# Side-chain replacements in a minibinder against a rhodanese domain

The target is a rhodanese domain-containing protein from unclassified Ignavibacteria, and the sequence used may represent a single domain of it. The binding site spans helices and loops and combines charged, polar and aromatic side chains.

Target sequence: MTNQEFKERINKNDSTMVILDVRTMDELKGALPKIGGAIHIPIQELKNRVGELEQFKNKEITVVCRTQNRSTFAAKYLREKGYNAKSVNGGMMEYYKK

Starting design, a helical minibinder of 77 residues: SRRRRLRRFRRLFRRVVRREARRNGLPADAELFELVELQLDAILDLDPDIDLDELADDFEEMIKDIVEAERERRARQ

All structures and binding changes described here are computed predictions, not measurements. Each candidate is made from the baseline, the best design up to that point, and compared with it.

## 1. D65Y

Binder Asp65, in helix 3, lies against target Arg66 and Thr67 and hydrogen-bonds to the side chain and backbone of Thr67. Predicted affinity for D65Y is flagged as sharply down. The candidate cannot be placed reliably on the target, and the starting design remains the baseline. A bulky, neutral ring probably cannot reproduce the polar contacts of a short carboxylate.

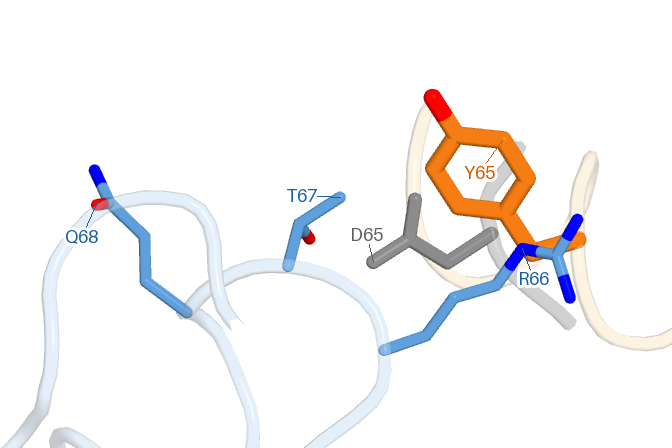
D65Y near target Arg66, Thr67 and Gln68, with the old side chain gray, the new one orange and target residues blue. Here and below, any dashes link polar atoms that lie close in one sampled model; the text goes by what most predictions agree on, which may be fewer bonds.

## 2. D65Q/R73Y

This candidate replaces binder Asp65, at target Arg66 and Thr67, and binder Arg73, which rests on target Asp26. It would seem that D65Q/R73Y leaves predicted affinity far lower. No dependable binding geometry emerges. Glutamine can hydrogen-bond but is longer than aspartate and uncharged, which may matter, although R73Y could also contribute.

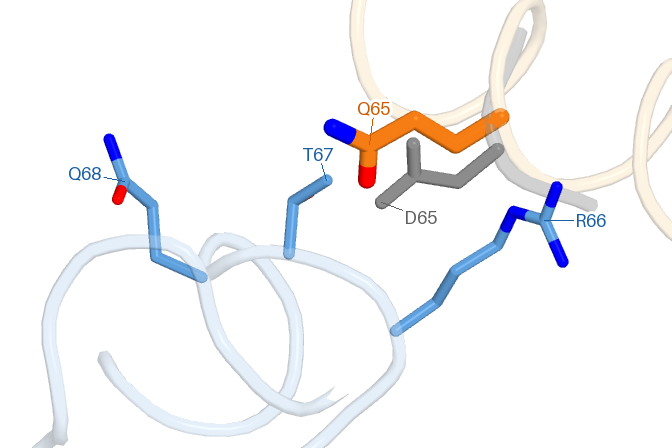
D65Q, overlaid on the earlier design's pose, near target Arg66, Thr67 and Gln68.

## 3. L55F/E68P

In binder helix 3, Leu55 contacts target Phe73 and Glu68 forms a salt bridge with target Arg66. The predicted effect of L55F/E68P on binding is strongly negative. Phe55 still meets Phe73, but Pro68 only grazes Arg66, and binder Asp65 loses its bond to the target Thr67 backbone. Proline removes the charge and probably distorts the helix, though its effect is not isolated.

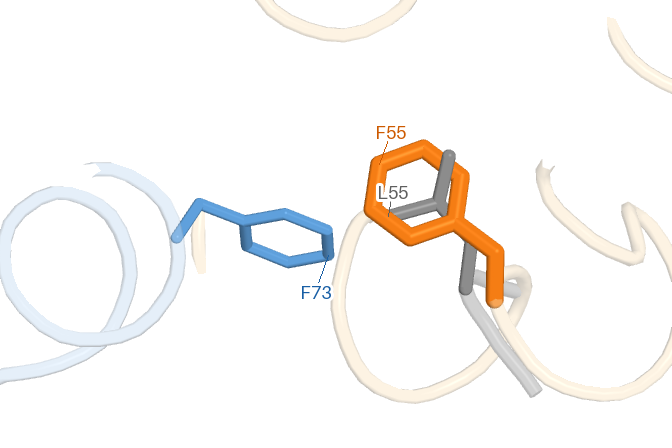
L55F beside target Phe73.

## 4. Q39H

Binder Gln39, in helix 2, hydrogen-bonds to target Arg70. Predicted affinity for Q39H is flagged as up, and this candidate becomes the baseline. His39 hydrogen-bonds to both Gln44 and Arg70 of the target and lies against them. Its polar ring plausibly bridges these residues better than the flexible amide. Elsewhere, binder Asp58 and Met62 gain contact with target Phe73, while binder Leu38 eases away from Gln44 and Asp65 loses its bond to the target backbone.

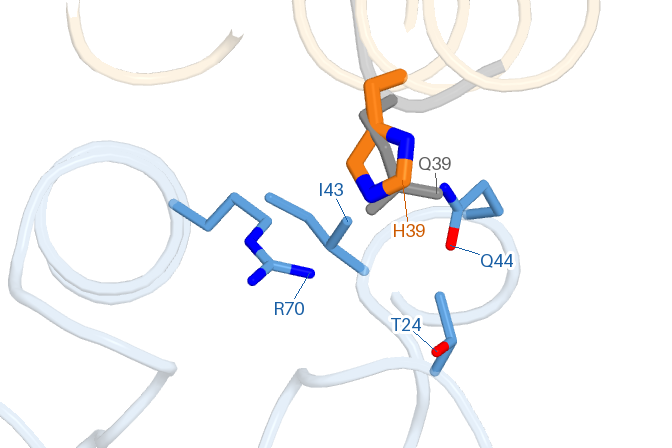
Q39H with target Thr24, Ile43, Gln44 and Arg70.

## 5. L38T/D47H

Binder Leu38, in helix 2, now only brushes target Gln44, and Asp47, in the following loop, forms a salt bridge with target Lys76. It would seem that L38T/D47H leaves predicted affinity higher, and both replacements are carried forward.

Thr38 hydrogen-bonds to Gln44. His47 gives up the salt bridge but nestles against target Phe73, Lys76 and Tyr77 and hydrogen-bonds to the Phe73 backbone. A hydroxyl seems suited to the target's amide, and a ring to its aromatic patch, but neither replacement can take the credit alone.

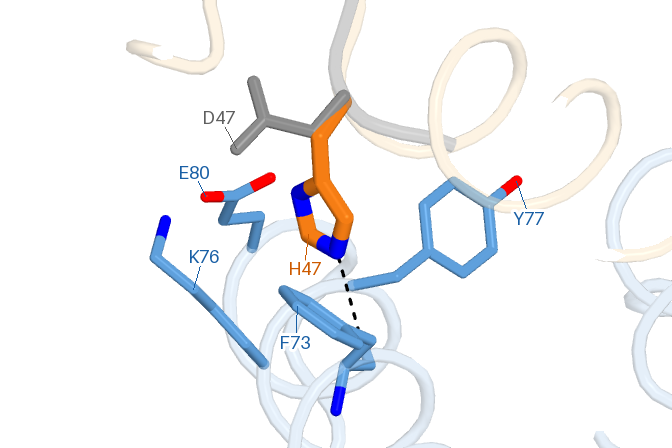
D47H with target Phe73, Lys76, Tyr77 and Glu80.

## 6. I43S/D65E

Binder Ile43, in helix 2, contacts target Ile43 and Phe73. In this baseline, binder Asp65 hydrogen-bonds to target Thr67 and forms salt bridges with target Arg66 and Arg70. The predicted effect of I43S/D65E on binding is strongly negative. Ser43 reaches Phe73 but not target Ile43, and Glu65 bonds to Thr67 and Arg70 but lacks the Arg66 salt bridge. Reduced hydrophobic surface, an overlong acid, or both may be responsible.

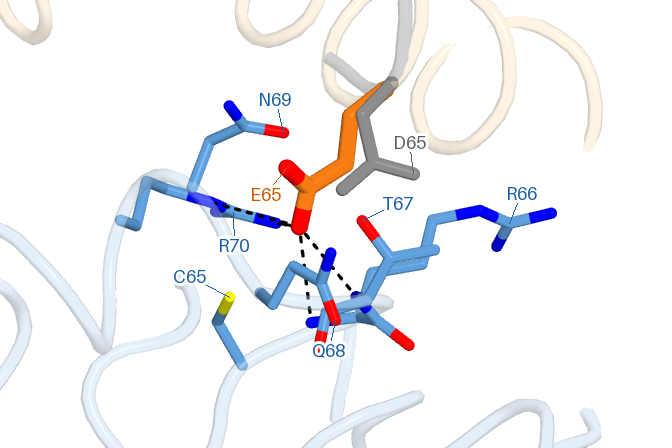
D65E with target Arg66, Thr67, Arg70 and their neighbours.

## 7. A42D/I66L

Binder Ala42, in helix 2, sits against target Ile43 and Gln44, while Ile66, in helix 3, skims target Arg70. Predicted affinity for A42D/I66L is flagged as far down. Leu66 contacts Arg70 more fully, but Asp42 loses target Ile43. Nearby, binder Thr38, His39 and Asp45 lose hydrogen bonds to target Gln44, Arg70 and Lys47, respectively. This pattern suggests that a larger, charged residue unsettles helix 2, though I66L cannot be excluded.

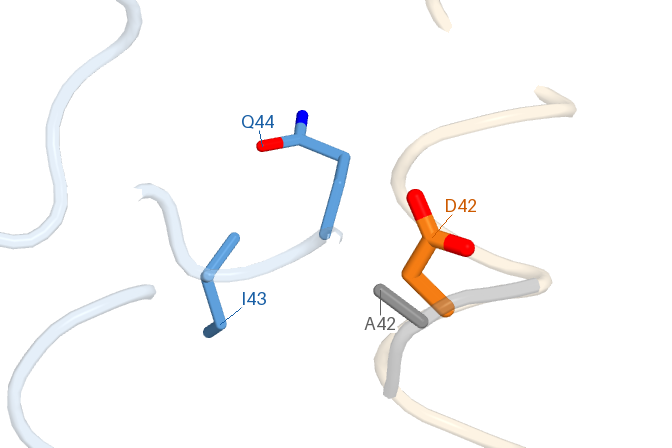
A42D beside target Ile43 and Gln44.

## 8. A69K/R76S

Late in binder helix 3, Ala69 touches target Glu27, and Arg76 meets target Gly30 and hydrogen-bonds to the target Asp26 backbone. It would seem that A69K/R76S leaves predicted affinity much lower. Lys69 forms a salt bridge with Glu27 but approaches the positive target Arg70, and Ser76 makes no lasting contact. Repulsion and the loss of the arginine's reach may together outweigh the new charge pair.

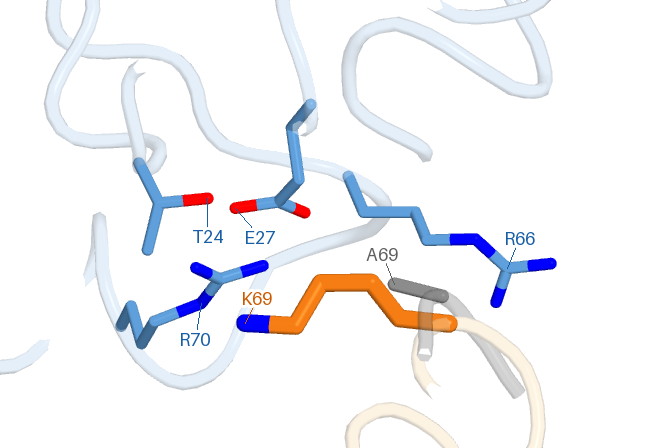
A69K with target Thr24, Glu27, Arg66 and Arg70.

## 9. D45E/L46I

In binder helix 2, Asp45 makes a backbone hydrogen bond with target Lys47, and Leu46 lies against target Ile43, Leu46, Lys47 and Tyr77. The predicted effect of D45E/L46I on binding is about neutral, so the baseline stands. Glu45 rests on Lys47, and Ile46 keeps the leucine's partners except target Leu46. These conservative replacements apparently preserve enough of the packing.

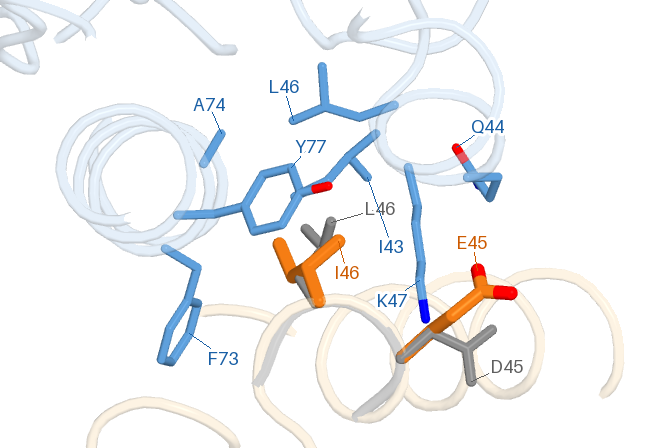
L46I and D45E with target residues including Ile43, Leu46, Lys47 and Tyr77.

## 10. R8V

Binder Arg8, in helix 1, has no persistent contact with the target. Predicted affinity for R8V is flagged as essentially flat, and the replacement is not kept. Val8 also stays clear of the interface, which probably explains why losing the charge matters little.

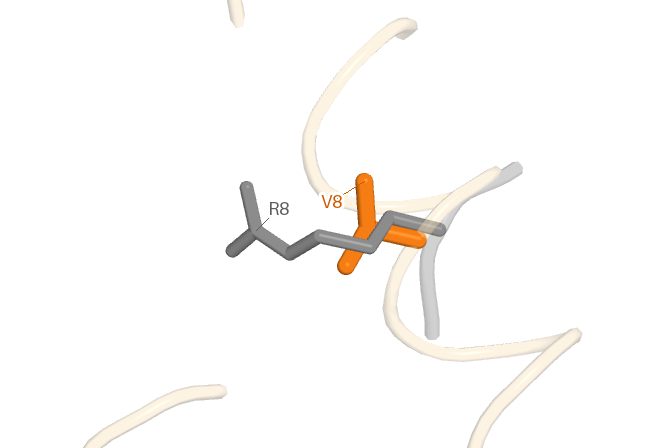
R8V, with no target residue near enough to be drawn.

## 11. E61A

Binder Glu61, in helix 3, makes only glancing contact with target Asn69. It would seem that E61A leaves predicted affinity about where it was, and the baseline is unchanged. Ala61 is just as marginal a neighbour of Asn69, suggesting that the carboxylate contributes little.

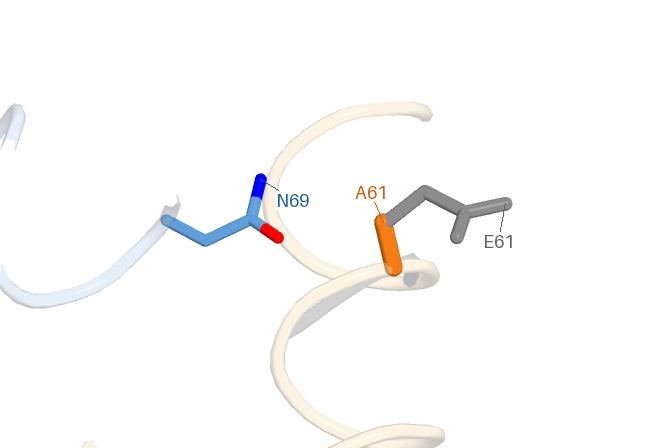
E61A beside target Asn69.

## 12. E61Q/D65G

Binder Glu61, at the fringe of target Asn69, is replaced along with Asp65, which engages target Arg66, Thr67 and Arg70. The predicted effect of E61Q/D65G on binding is strongly negative. The bound arrangement is too uncertain to assign contacts. Since position 61 tolerates alanine, the likelier cause is glycine, which removes the carboxylate and tends to loosen helices.

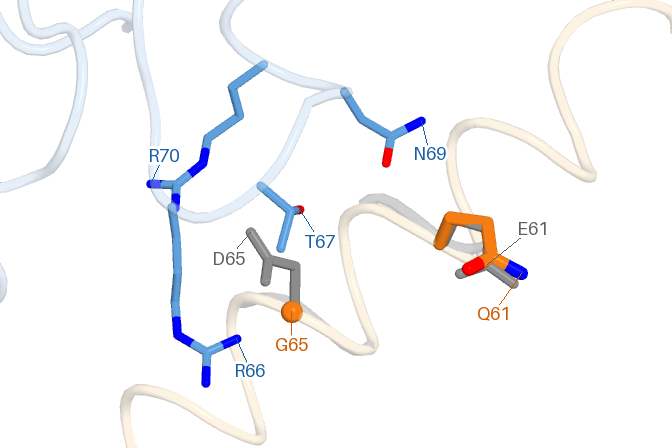
D65G and E61Q, overlaid on the earlier design's pose, with target Arg66, Thr67, Asn69 and Arg70.

## 13. E61K

This replacement reverses the charge of binder Glu61, which lightly touches target Asn69. Predicted affinity for E61K is flagged as roughly flat, and Glu61 stays. Lys61 hardly engages Asn69, and binder Asp58 loses its backbone hydrogen bond with that residue. Neither this bond nor the charge at position 61 appears decisive.

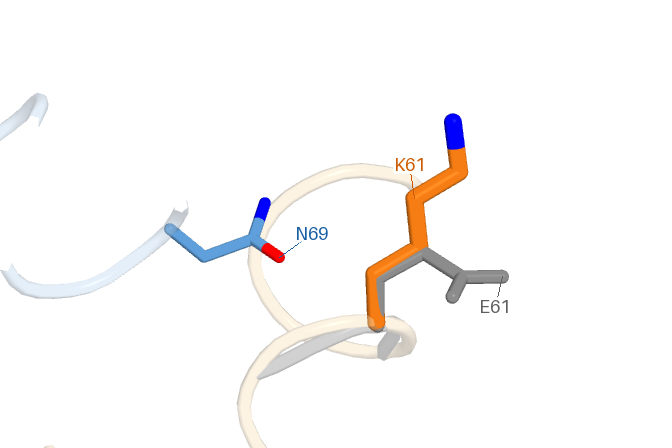
E61K beside target Asn69.

## 14. D45Q/E72L

Binder Asp45 has a backbone hydrogen bond with target Lys47, and binder Glu72, in helix 3, forms a salt bridge with target Arg66. It would seem that D45Q/E72L leaves predicted affinity about where it was, and neither replacement is kept. Both interactions fade to slight contact. Glu72 may be dispensable because binder Asp65 and Glu68 also supply negative charge near Arg66.

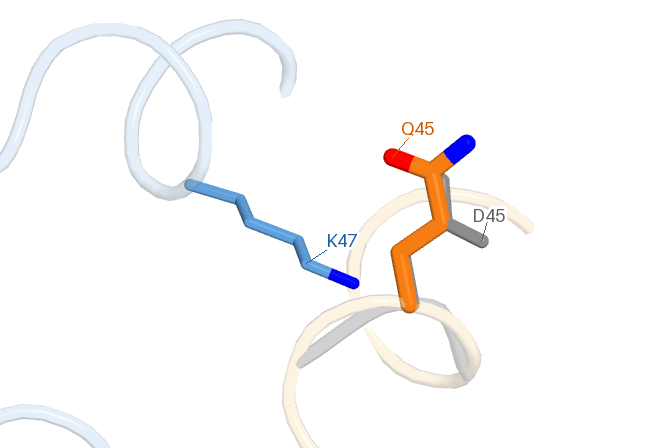
D45Q beside target Lys47.

## 15. D65P

Binder Asp65, the partner of target Arg66, Thr67 and Arg70, is the only residue replaced here. The predicted effect of D65P on binding is strongly negative. Pro65 merely rests on Arg66, and binder Thr38, Ile43 and Asp45 lose contacts along helix 2. The missing polar bonds probably explain much of the decline, with helix distortion perhaps adding to it.

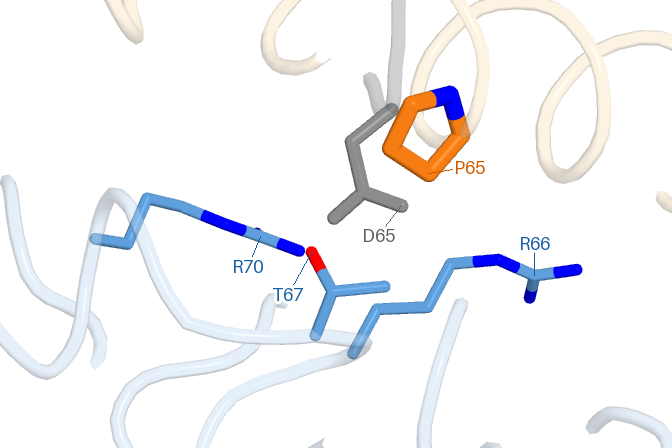
D65P with target Arg66, Thr67 and Arg70.

## 16. L46F/R76A

Binder Leu46 covers target Ile43, Leu46, Lys47 and Tyr77, while binder Arg76 reaches target Asp26 and Gly30. Predicted affinity for L46F/R76A is flagged as down. Phe46 keeps the same partners, but binder Ala42 loses target Gln44, binder His47 no longer lies against target Phe73, and Ala76 has no stable contact. The larger ring may displace its neighbours, and shortening residue 76 may carry its own cost, consistent with candidate 8.

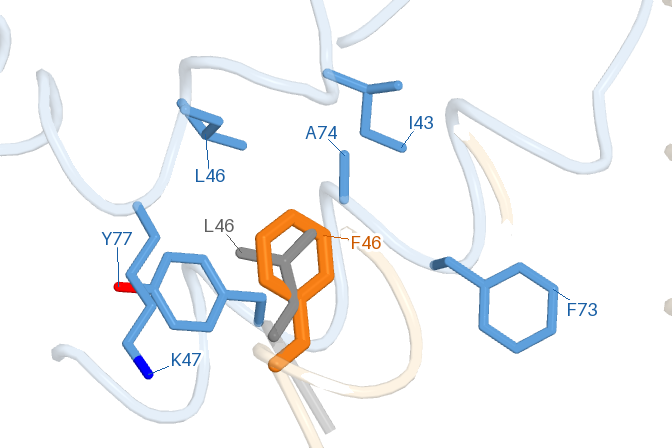
L46F with target residues including Ile43, Leu46, Lys47, Phe73 and Tyr77.

## 17. H47I/A69E

Binder His47 contacts target Phe73, Lys76 and Tyr77, and binder Ala69 touches target Glu27. It would seem that H47I/A69E leaves predicted affinity far lower. Ile47 lacks the Tyr77 contact and the hydrogen bond to the Phe73 backbone. Glu69 gains a salt bridge with target Arg66 but sits close to the negative Glu27. Either replacement could be responsible, but position 69 seems to meet repulsion whichever charge it carries.

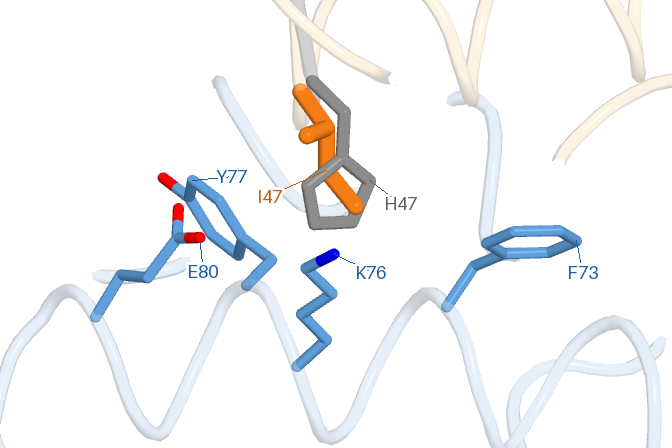
H47I with target Phe73, Lys76, Tyr77 and Glu80.

## 18. F9L/M62V

Binder Phe9, in helix 1, has no regular target contact, whereas Met62, in helix 3, lies against target Asn69, Arg70 and Phe73. The predicted effect of F9L/M62V on binding is positive, and this candidate becomes the baseline.

Leu9 stays off the interface, and Val62 keeps Asn69 and Arg70 but not Phe73. Binder Asp65 regains its bond to the target Thr67 backbone and binder Asp58 meets Phe73, while some other contacts lapse. The compact valine may let helix 3 settle more favorably, but the contacts do not clearly explain the gain, and F9L could act through the binder's fold.

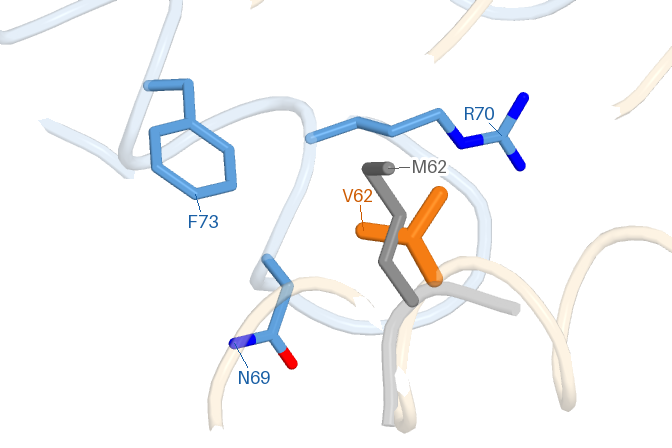
M62V with target Asn69, Arg70 and Phe73.

## Final design and target preferences

The best design is candidate 18, which carries F9L/L38T/Q39H/D47H/M62V. It is predicted to bind far better than the starting design, and its interface is modelled with confidence.

Final sequence: SRRRRLRRLRRLFRRVVRREARRNGLPADAELFELVETHLDAILDLHPDIDLDELADDFEEVIKDIVEAERERRARQ

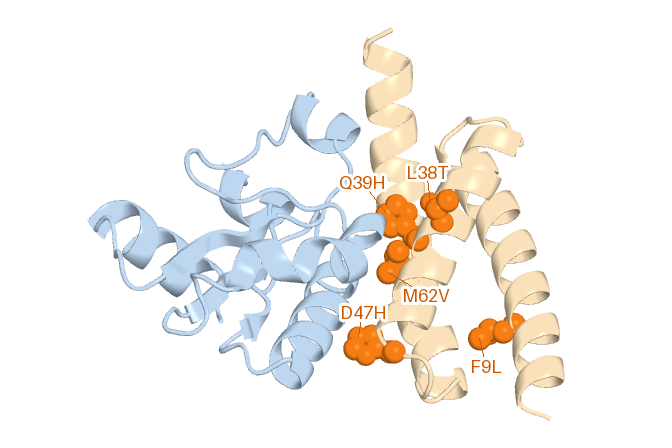
The whole final complex, with the target pale blue, the binder pale orange and side chains that differ from the start as orange spheres.

The predictions most consistently favor aspartate at binder position 65, facing target Arg66 and Thr67. Every candidate that replaces it fares far worse, although only tyrosine and proline are tested alone. They also favor histidine at 39, bridging target Gln44 and Arg70. Threonine at 38, histidine at 47 and valine at 62 are each supported as part of a pair.

Around these positions, the favored binder keeps aliphatic side chains at 43 and 46 for the target's Ile43, Phe73 and Tyr77 patch, small neutral ones at 42 and 69, and arginine at 76 to reach the target Asp26 backbone. Paired replacements argue against an acid at 42, either charge at 69 and proline at 68, and they suggest that a new salt bridge is of little use beside a like charge. Binder positions 8, 45, 61 and 72 accept the replacements tried with little change in predicted binding.